# Fitting a minibinder to an acidic face of a rubrerythrin domain

An aspartate on one helix of the target met three basic side chains of the starting binder at once. It lay within a largely acidic surface of a rubrerythrin diiron-binding domain-containing protein from Magnetococcaceae, and the binder was a helical miniprotein of 66 residues.

Target sequence: MNTVTAILKQALAHEAKGTAIYEKAAEITTHDDSRMLFLELAQMEDGHATQLIEQAAKSFKDINAAELKKFVDEEEGKPAPEAIVAEMADGEMRDVLNAALRFEKEAIDHYNNLLGAVESDDLKRLCQTLLKEEQGHVKQIERTLMSLDMPDEERPDL

Starting binder: EEEEEEESKRVKRKKRRLRRAIRRTRRSEGLRELLQRIFDSVEVDNEESLRELAKAIIKIYKAARR

In silico complex, binder last:
């Protein structure tokens, strides 16, 4: 397994865990609005995995898209990490979003470290792309957290 | 010979999870029944179709919660 594929599998495993986290949160919450938000976030994570596979297949030689899709499916079939499930408590929106935020920030730290360690320009660009994607996830979660402190009439998604 | 079953495992898992989430909608019985009817009316056999169905369900819920 080449280094590009190894890095991609790490990124896809992270996306799959994010999907599993939000799907579990949707299962445990008792609030309809929270459940629908978590389903939406799970769908976004799943869409990012699909996009990553497609982008990698265009950018790098010898990428097996079918293998990567099968890998994502297997990872999504695994239970959400127990430590993160514990942080989500009863599935309250703020608890889930804070747990997810910590999860995404760990990925940012990982890709920053990897970016400093890889020597190939292609690998640096891959790590920068992955870092930018995870920063986007963090921004989305932070915007959603900020919206919880606003009156319903002022929320942007209306 | 059973390749269709392999491809459908992920779709079946995600479909089951979406159906369960819809059935737990508590805001109103009418909204839950509408979402269930929409979910049951669409034949889904691939991830793209399931993703579009989930988007539609969420959009209808958001419109109705107002």
């Amino acid at each position: 397994m080449n280094t590009v594929t190894a890095i991609l599998k790490q990124a896809l495993a992270h996306e799959a865990k994010g999907t599993a986290i939000y799907e579990k949160a949707a299962e445990i919450t008792t609030h309809d609005d929270s459940r629908m938000l978590f389903l939406e976030l799970a769908q976004m994570e799943d869409g990012h995995a699909t996009q990553l596979i497609e982008q990698a297949a265009k950018s790098f030689k010898d990428i097996n898209a079918a293998e990567l899709k099968k890998f994502v499916d297997e990872e999504e079939g695994k239970p959400a990490p127990e430590a993160i499930v514990a942080e989500m408590a009863d599935g309250e929106m703020r608890d889930v979003l804070n747990a997810a935020l910590r999860f995404e920030k760990e990925a940012i730290d990982h890709y920053n470290n990897l970016l400093g360690a890889v020597e190939s320009d292609d690998l640096k660009r891959l790590c920068q792309t992955l870092l930018k994607e995870e920063q986007g996830h963090v921004k989305q979660i932070e915007r959603t957290l900020m919206s919880l402190d606003m009156p319903d009439e002022e929320r942007p998604d209306l | 010979e059973e390749e269709e079953e392999e491809e459908s495992k992920r779709v079946k898992r995600k479909k089951r999870r979406l159906r369960r989430a819809i059935r737990r909608t508590r805001r109103s019985e009418g909204l839950r029944e509408l979402l269930q009817r929409i979910f049951d009316s669409v034949e889904v056999d691939n991830e793209e179709s399931l993703r579009e169905l989930a988007k539609a369900i969420i959009k209808i819920y958001k419109a109705a919660r107002r």

All structures and changes in binding described here were predicted by computer, with nothing measured at the bench.

That aspartate, Asp46, formed an acidic cluster with the target's Glu23, Asp73 and Glu76, opposite the binder's first helix. The binder's third helix ran past target Gln43 toward Met36 and Asp33, and the loop after its first helix met target Asp32. Each variant was made from the best design so far, called the template.

## The first helix and its neighbours at the interface

The first variant changed binder Arg24 to Tyr, at the end of the first helix. The arginine had hydrogen-bonded to the backbone of target Glu27 and Thr29 while lying against target Arg35, a like charge. The modelled interface was essentially unchanged, and the template stayed. Tyrosine kept the packing and a backbone hydrogen bond with Arg35 but lost the other two bonds, a cost perhaps offset by relief of the repulsion.

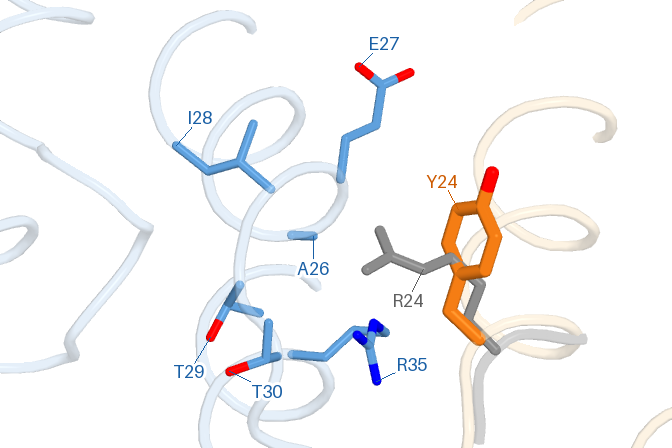
Binder Arg24 to Tyr, with the old side chain in gray, the new one in orange and target residues, including Glu27, Thr29 and Arg35, in blue. Throughout, dashed lines are the polar contacts of just the one model drawn; the text counts only contacts that most of the models share.

Next, binder Lys14 to Gln was paired with Arg51 to Ser. Lys14, on the first helix, had formed salt bridges with target Glu23, Asp46 and Glu76, while Arg51, on the third, had touched target Gln43 and paired with Asp46. The combination was expected to hurt. The variant could not be placed reliably, plausibly because two positive charges had been withdrawn from the acidic cluster.

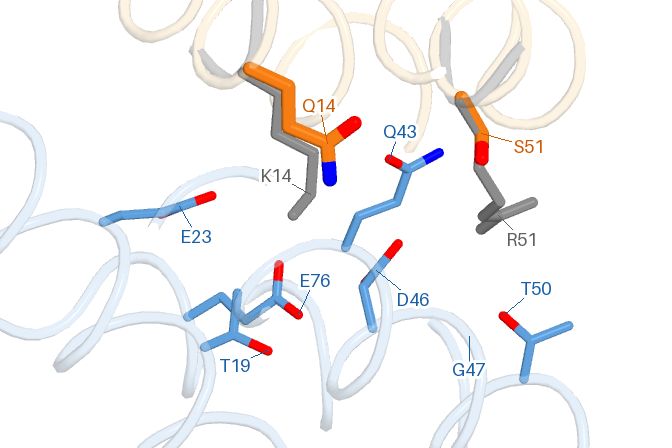
Binder Lys14 to Gln and Arg51 to Ser, laid onto the template's pose near target Glu23, Gln43, Asp46 and Glu76.

Three binder substitutions then came together: Thr25 to Ile in the loop, and Lys62 to Phe and Arg65 to Lys on the third helix. Thr25 had only grazed target Asp32, Arg35 and Met36, whereas Lys62 and Arg65 had formed salt bridges with target Glu40 and Asp33, respectively. The modelled interface improved, and all three entered the template.

Phe62 rested against target Asp33 and Met36, Lys65 kept the bridge to Asp33, and Ile25 brushed Asp32. Elsewhere, binder Arg51 lost its bridge to target Asp46, and binder Ile58 its contact with target Leu39. Covering a methionine with an aromatic ring may have outweighed the losses, although no substitution was tested separately.

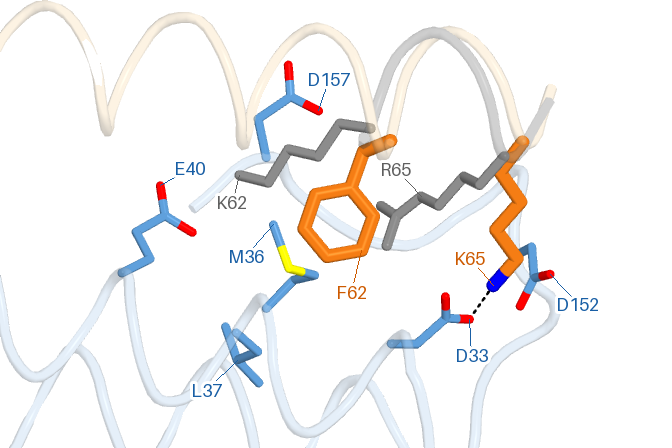
Binder Lys62 to Phe and Arg65 to Lys, with target residues including Asp33, Met36, Leu37 and Glu40.

## Around target Gln43 and Asp46

Binder Arg51 to Ser was then tried alone. In this template the arginine lay against target Gln43 and made a backbone hydrogen bond to it. The modelled interface deteriorated sharply, leaving no dependable pose. Serine was probably too short to cover Gln43, and it offered no positive charge to the acidic surroundings.

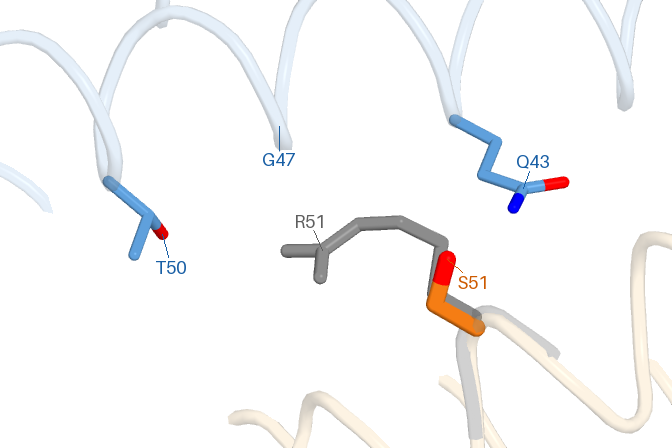
Binder Arg51 to Ser, laid onto the template's pose beside target Gln43, Gly47 and Thr50.

Another variant combined binder Lys14 to Gln, Leu18 to Ile and Leu34 to Arg. Lys14 still bridged its three target carboxylates, while the leucines, on the first and second helices, had no lasting contact with the target. This set was expected to hurt badly, and no reliable placement emerged. The lost charge was one possible cause, and disturbed packing within the binder was another.

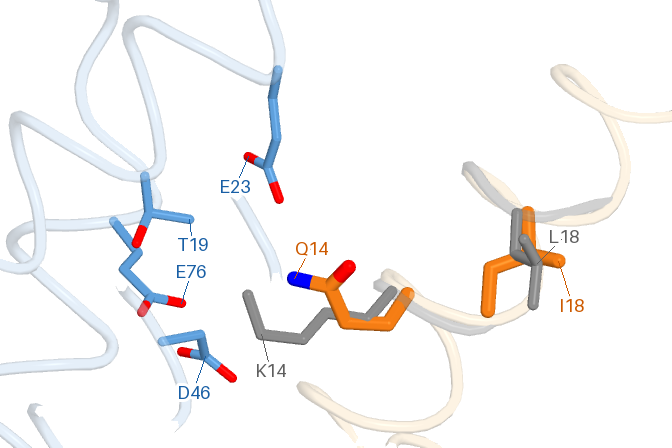
Binder Lys14 to Gln and Leu18 to Ile, laid onto the template's pose with target Thr19, Glu23, Asp46 and Glu76.

Binder Lys14 to Gln followed by itself, replacing the partner of target Glu23, Asp46 and Glu76 with both leucines intact. The modelled interface deteriorated severely, and the pose was again uncertain, so this substitution was enough to do the damage. Glutamine can donate hydrogen bonds, but a neutral amide presumably could not replace a positive charge among three carboxylates.

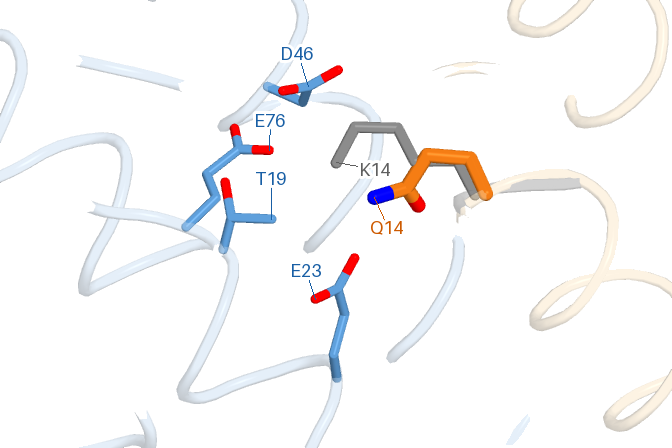
Binder Lys14 to Gln, superposed on the template's pose among target Thr19, Glu23, Asp46 and Glu76.

## The third helix and the loop

On the binder's third helix, Lys55 to Pro came with Tyr61 to Ser. Lys55 had only skimmed target Gln43. Tyr61 had nestled against target Asp32, Asp33 and Met36, hydrogen-bonding to both the side chain and backbone of Asp33. The pair was expected to hurt greatly. The binder adopted a different pose, with Pro55 against target Glu119 and Ser61 lacking a steady partner. Either removing the ring or putting proline into a helix could have been responsible.

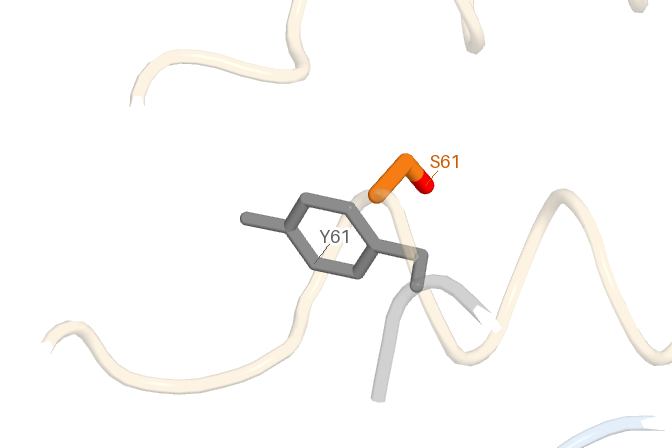
Binder Tyr61 to Ser, with the template laid onto the variant's pose and no target residue near enough to draw.

Binder Arg26 to Tyr was tested with Arg51 to Val. Arg26, in the loop, had bonded through its backbone to target Asp32, and Arg51 had lain along target Gln43. A large deterioration of the modelled interface followed, with no trustworthy pose. Given the serine result, losing Arg51 was the likelier cause, though the loop substitution may have contributed.

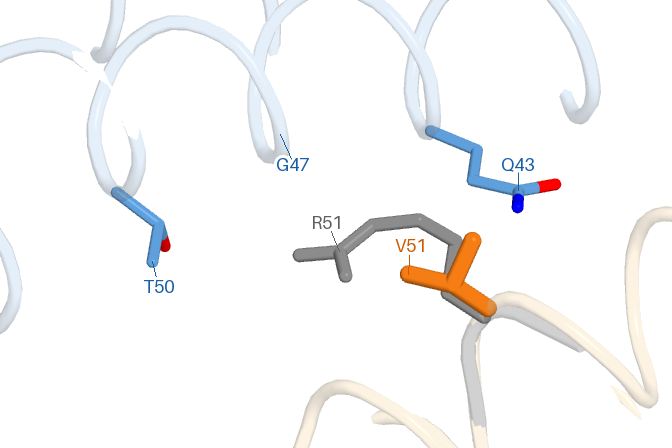
Binder Arg51 to Val, laid onto the template's pose beside target Gln43, Gly47 and Thr50.

The next variant joined binder Glu6 to Met with Phe62 to Ala. Glu6, early in the first helix, had no regular target partner, while Phe62 covered target Asp33 and Met36. Together they were expected to hurt. Met6 gained a contact with target Asp73, but Ala62 made no steady contact, suggesting that the ring's packing was worth more than the methionine added.

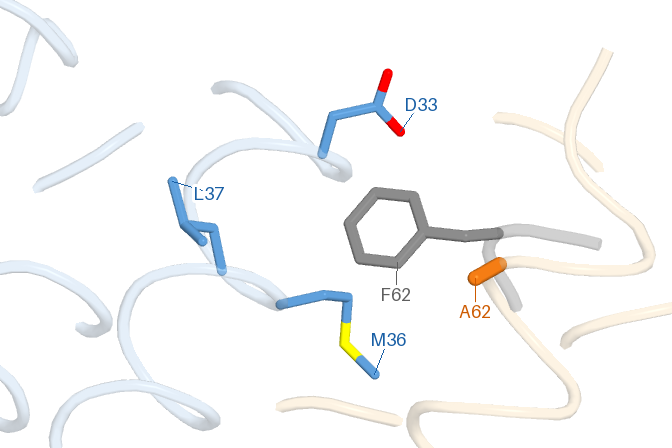
Binder Phe62 to Ala, opposite target Asp33, Met36 and Leu37.

## The early turns of the first helix

Binder Arg10 to Lys, Arg26 to Ile and Ala54 to Gly were made together. Arg10 had formed salt bridges with target Asp46 and Glu76, the Arg26 backbone had bonded to target Asp32, and Ala54 had lightly touched target Gln43. The modelled interface deteriorated steeply, and the binder's position became uncertain. Lysine's shorter reach or glycine's loosening of the third helix might explain this, but the three effects could not be separated.

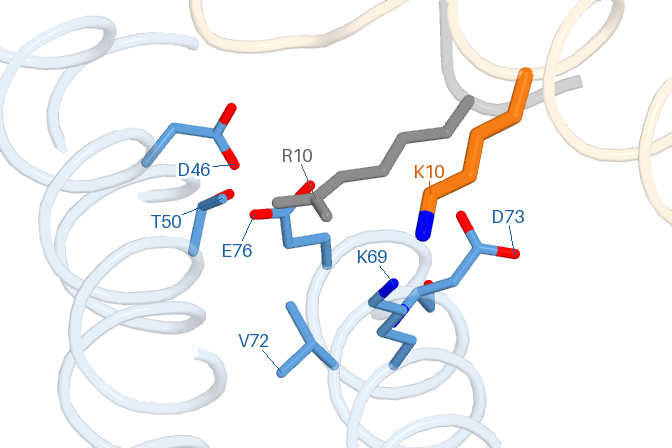
Binder Arg10 to Lys, laid onto the template's pose near target residues including Asp46, Asp73 and Glu76.

Binder Arg13 to Lys was a lone substitution at a first-helix position that bridged target Asp73 and Glu76. It was expected to hurt severely, and gave no credible pose. Since the charge was unchanged, the position apparently needed arginine's length or its broad guanidinium group, which can engage two carboxylates at once.

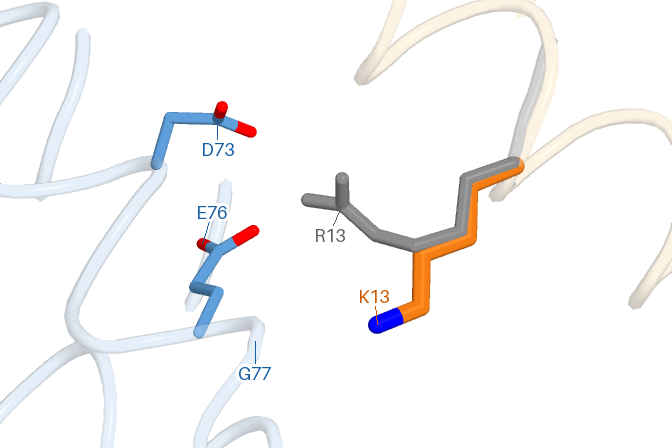
Binder Arg13 to Lys, superposed on the template's pose by target Asp73, Glu76 and Gly77.

Binder Glu6 to Val replaced a side chain with no persistent target contact. The modelled interface improved, and valine was carried forward. It lay against target Lys69 and Lys70, whose long hydrocarbon stems can suit a small nonpolar neighbour. Removing a negative charge near target Asp73 may also have helped. Methionine had removed that charge too, but the accompanying loss of binder Phe62 could have hidden any benefit.

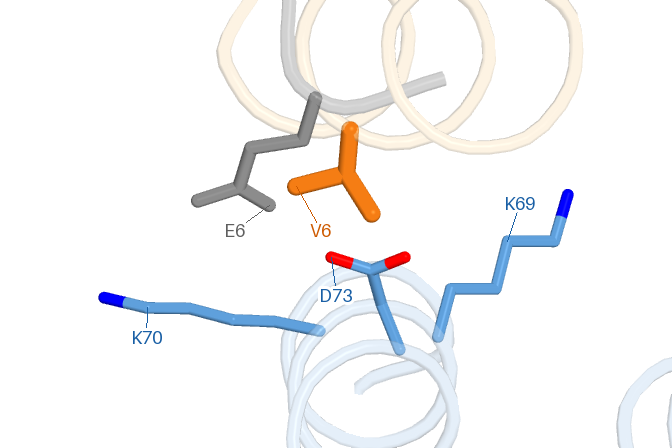
Binder Glu6 to Val, beside target Lys69, Lys70 and Asp73.

## Along the target helix from Asp32 to Gln43

Binder Arg24 to Glu was coupled with Arg27 to Tyr. Arg24 had bonded to the backbone of target Glu27 and leaned on target Arg35. Arg27, in the loop, had made a backbone hydrogen bond to target Asp32 and a salt bridge with Asp33. This pairing was expected to hurt. Glu24 traded its old contacts for a salt bridge with Arg35, and Tyr27 kept only the backbone bond. The contacts alone did not explain the result, but a new charge pair was evidently no guarantee of a gain.

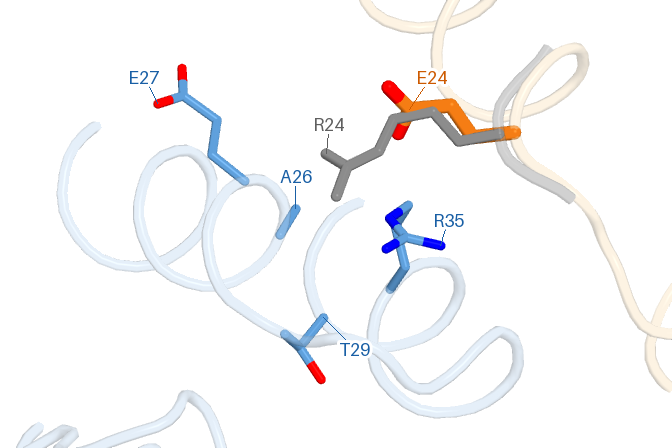
Binder Arg24 to Glu, with target Ala26, Glu27, Thr29 and Arg35.

Binder Ala54 to Asn altered a third-helix residue that just reached target Gln43. The modelled interface deteriorated, even though asparagine both pressed against Gln43 and hydrogen-bonded to it. The cost may have lain outside these contacts, since asparagine favors a helix much less than alanine does.

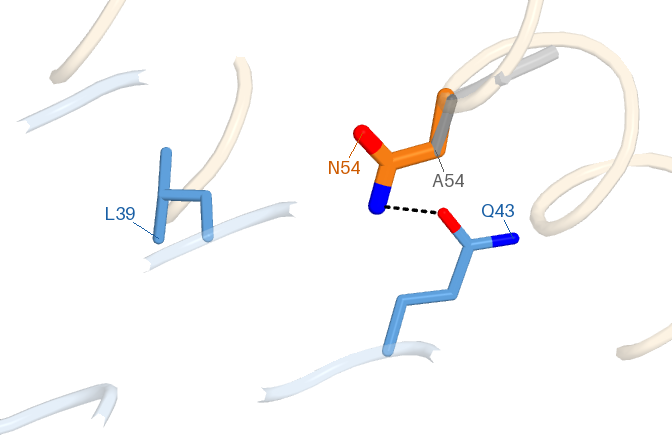
Binder Ala54 to Asn, next to target Leu39 and Gln43.

In the binder's loop, Arg26 to Lys accompanied Arg27 to Asp. Both arginines had bonded through their backbones to target Asp32, and Arg27 had also paired with target Asp33. The two substitutions were expected to help, and both joined the template.

The backbone bonds survived, Lys26 added a hydrogen bond to the backbone of target Thr30, and binder Phe62 gained contact with target Leu37. Asp27 lost the salt bridge and sat against target Asp32 despite their like charges. A better seating of the loop may have outweighed these penalties, though neither substitution could be credited alone.

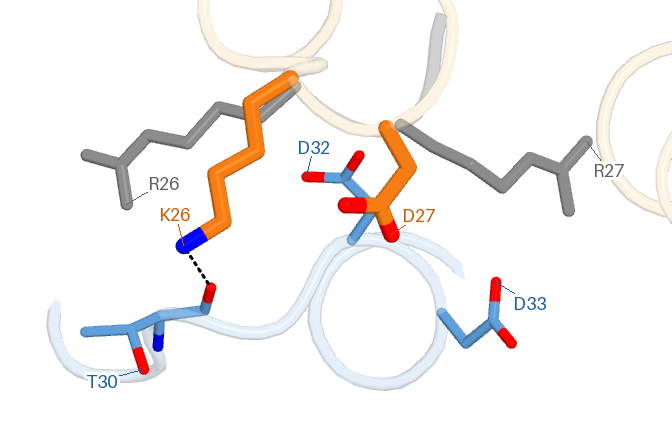
Binder Arg26 to Lys and Arg27 to Asp, with target Thr30, Asp32 and Asp33.

A further variant carried binder Arg13 to Asn, Leu50 to Lys and Tyr61 to Ala. Arg13 had bridged target Asp73 and Glu76, Leu50 on the third helix had no stable target contact, and Tyr61 had lain against target Asp32, Asp33 and Met36. The modelled interface deteriorated drastically, with no reliable pose. Removing well-connected side chains at both ends of the site was the probable cause.

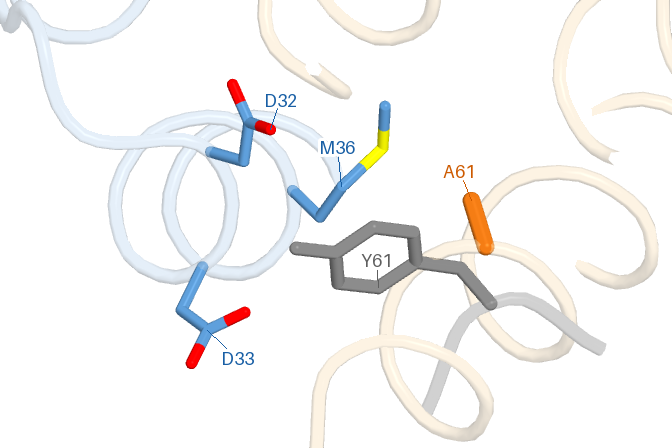
Binder Tyr61 to Ala, laid onto the template's pose by target Asp32, Asp33 and Met36.

Binder Tyr61 to Asp changed only that tyrosine, with its packing and its hydrogen bonds to target Asp33. It was expected to hurt greatly, and the binder could not be positioned with confidence. Aspartate likely suffered twice, lacking a ring to cover target Met36 and bringing negative charge toward two target aspartates.

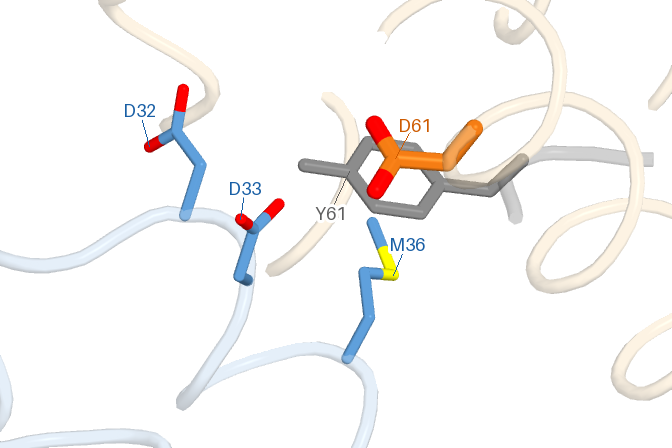
Binder Tyr61 to Asp, with target Asp32, Asp33 and Met36.

## The whole interface

The best design carried Glu6 to Val, Thr25 to Ile, Arg26 to Lys, Arg27 to Asp, Lys62 to Phe and Arg65 to Lys. Its modelled interface was greatly improved over the start and was predicted with confidence.

Final binder: EEEEEVESKRVKRKKRRLRRAIRRIKDSEGLRELLQRIFDSVEVDNEESLRELAKAIIKIYFAAKR

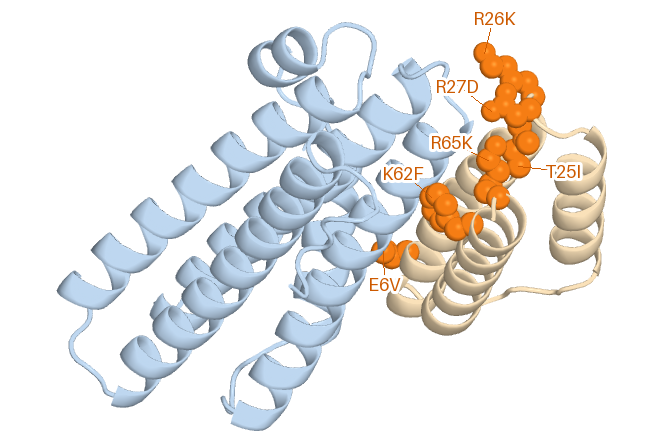
The final complex, with the target in pale blue, the binder in pale orange and side chains that differ from the start as orange spheres.

The predictions favored a binder that met the target's Glu23, Asp46, Asp73 and Glu76 with long, positive side chains. Single substitutions supported binder Arg13, Lys14 and Arg51, the last of which finished against target Gln43, Asp46 and Thr50. Binder Arg10 shared this network but was never changed alone.

Around target Asp33, Met36 and Leu37, the predictions favored aromatic rings: tyrosine at binder position 61 and, on less direct evidence, phenylalanine at 62. They also preferred valine at binder position 6, alanine over asparagine at 54, and a loop holding target Asp32 through its backbone.

The changes they argued against were neutralizing binder Lys14, shortening Arg51, replacing either ring with a small residue, putting an acid at position 61, and treating lysine as interchangeable with arginine at position 13.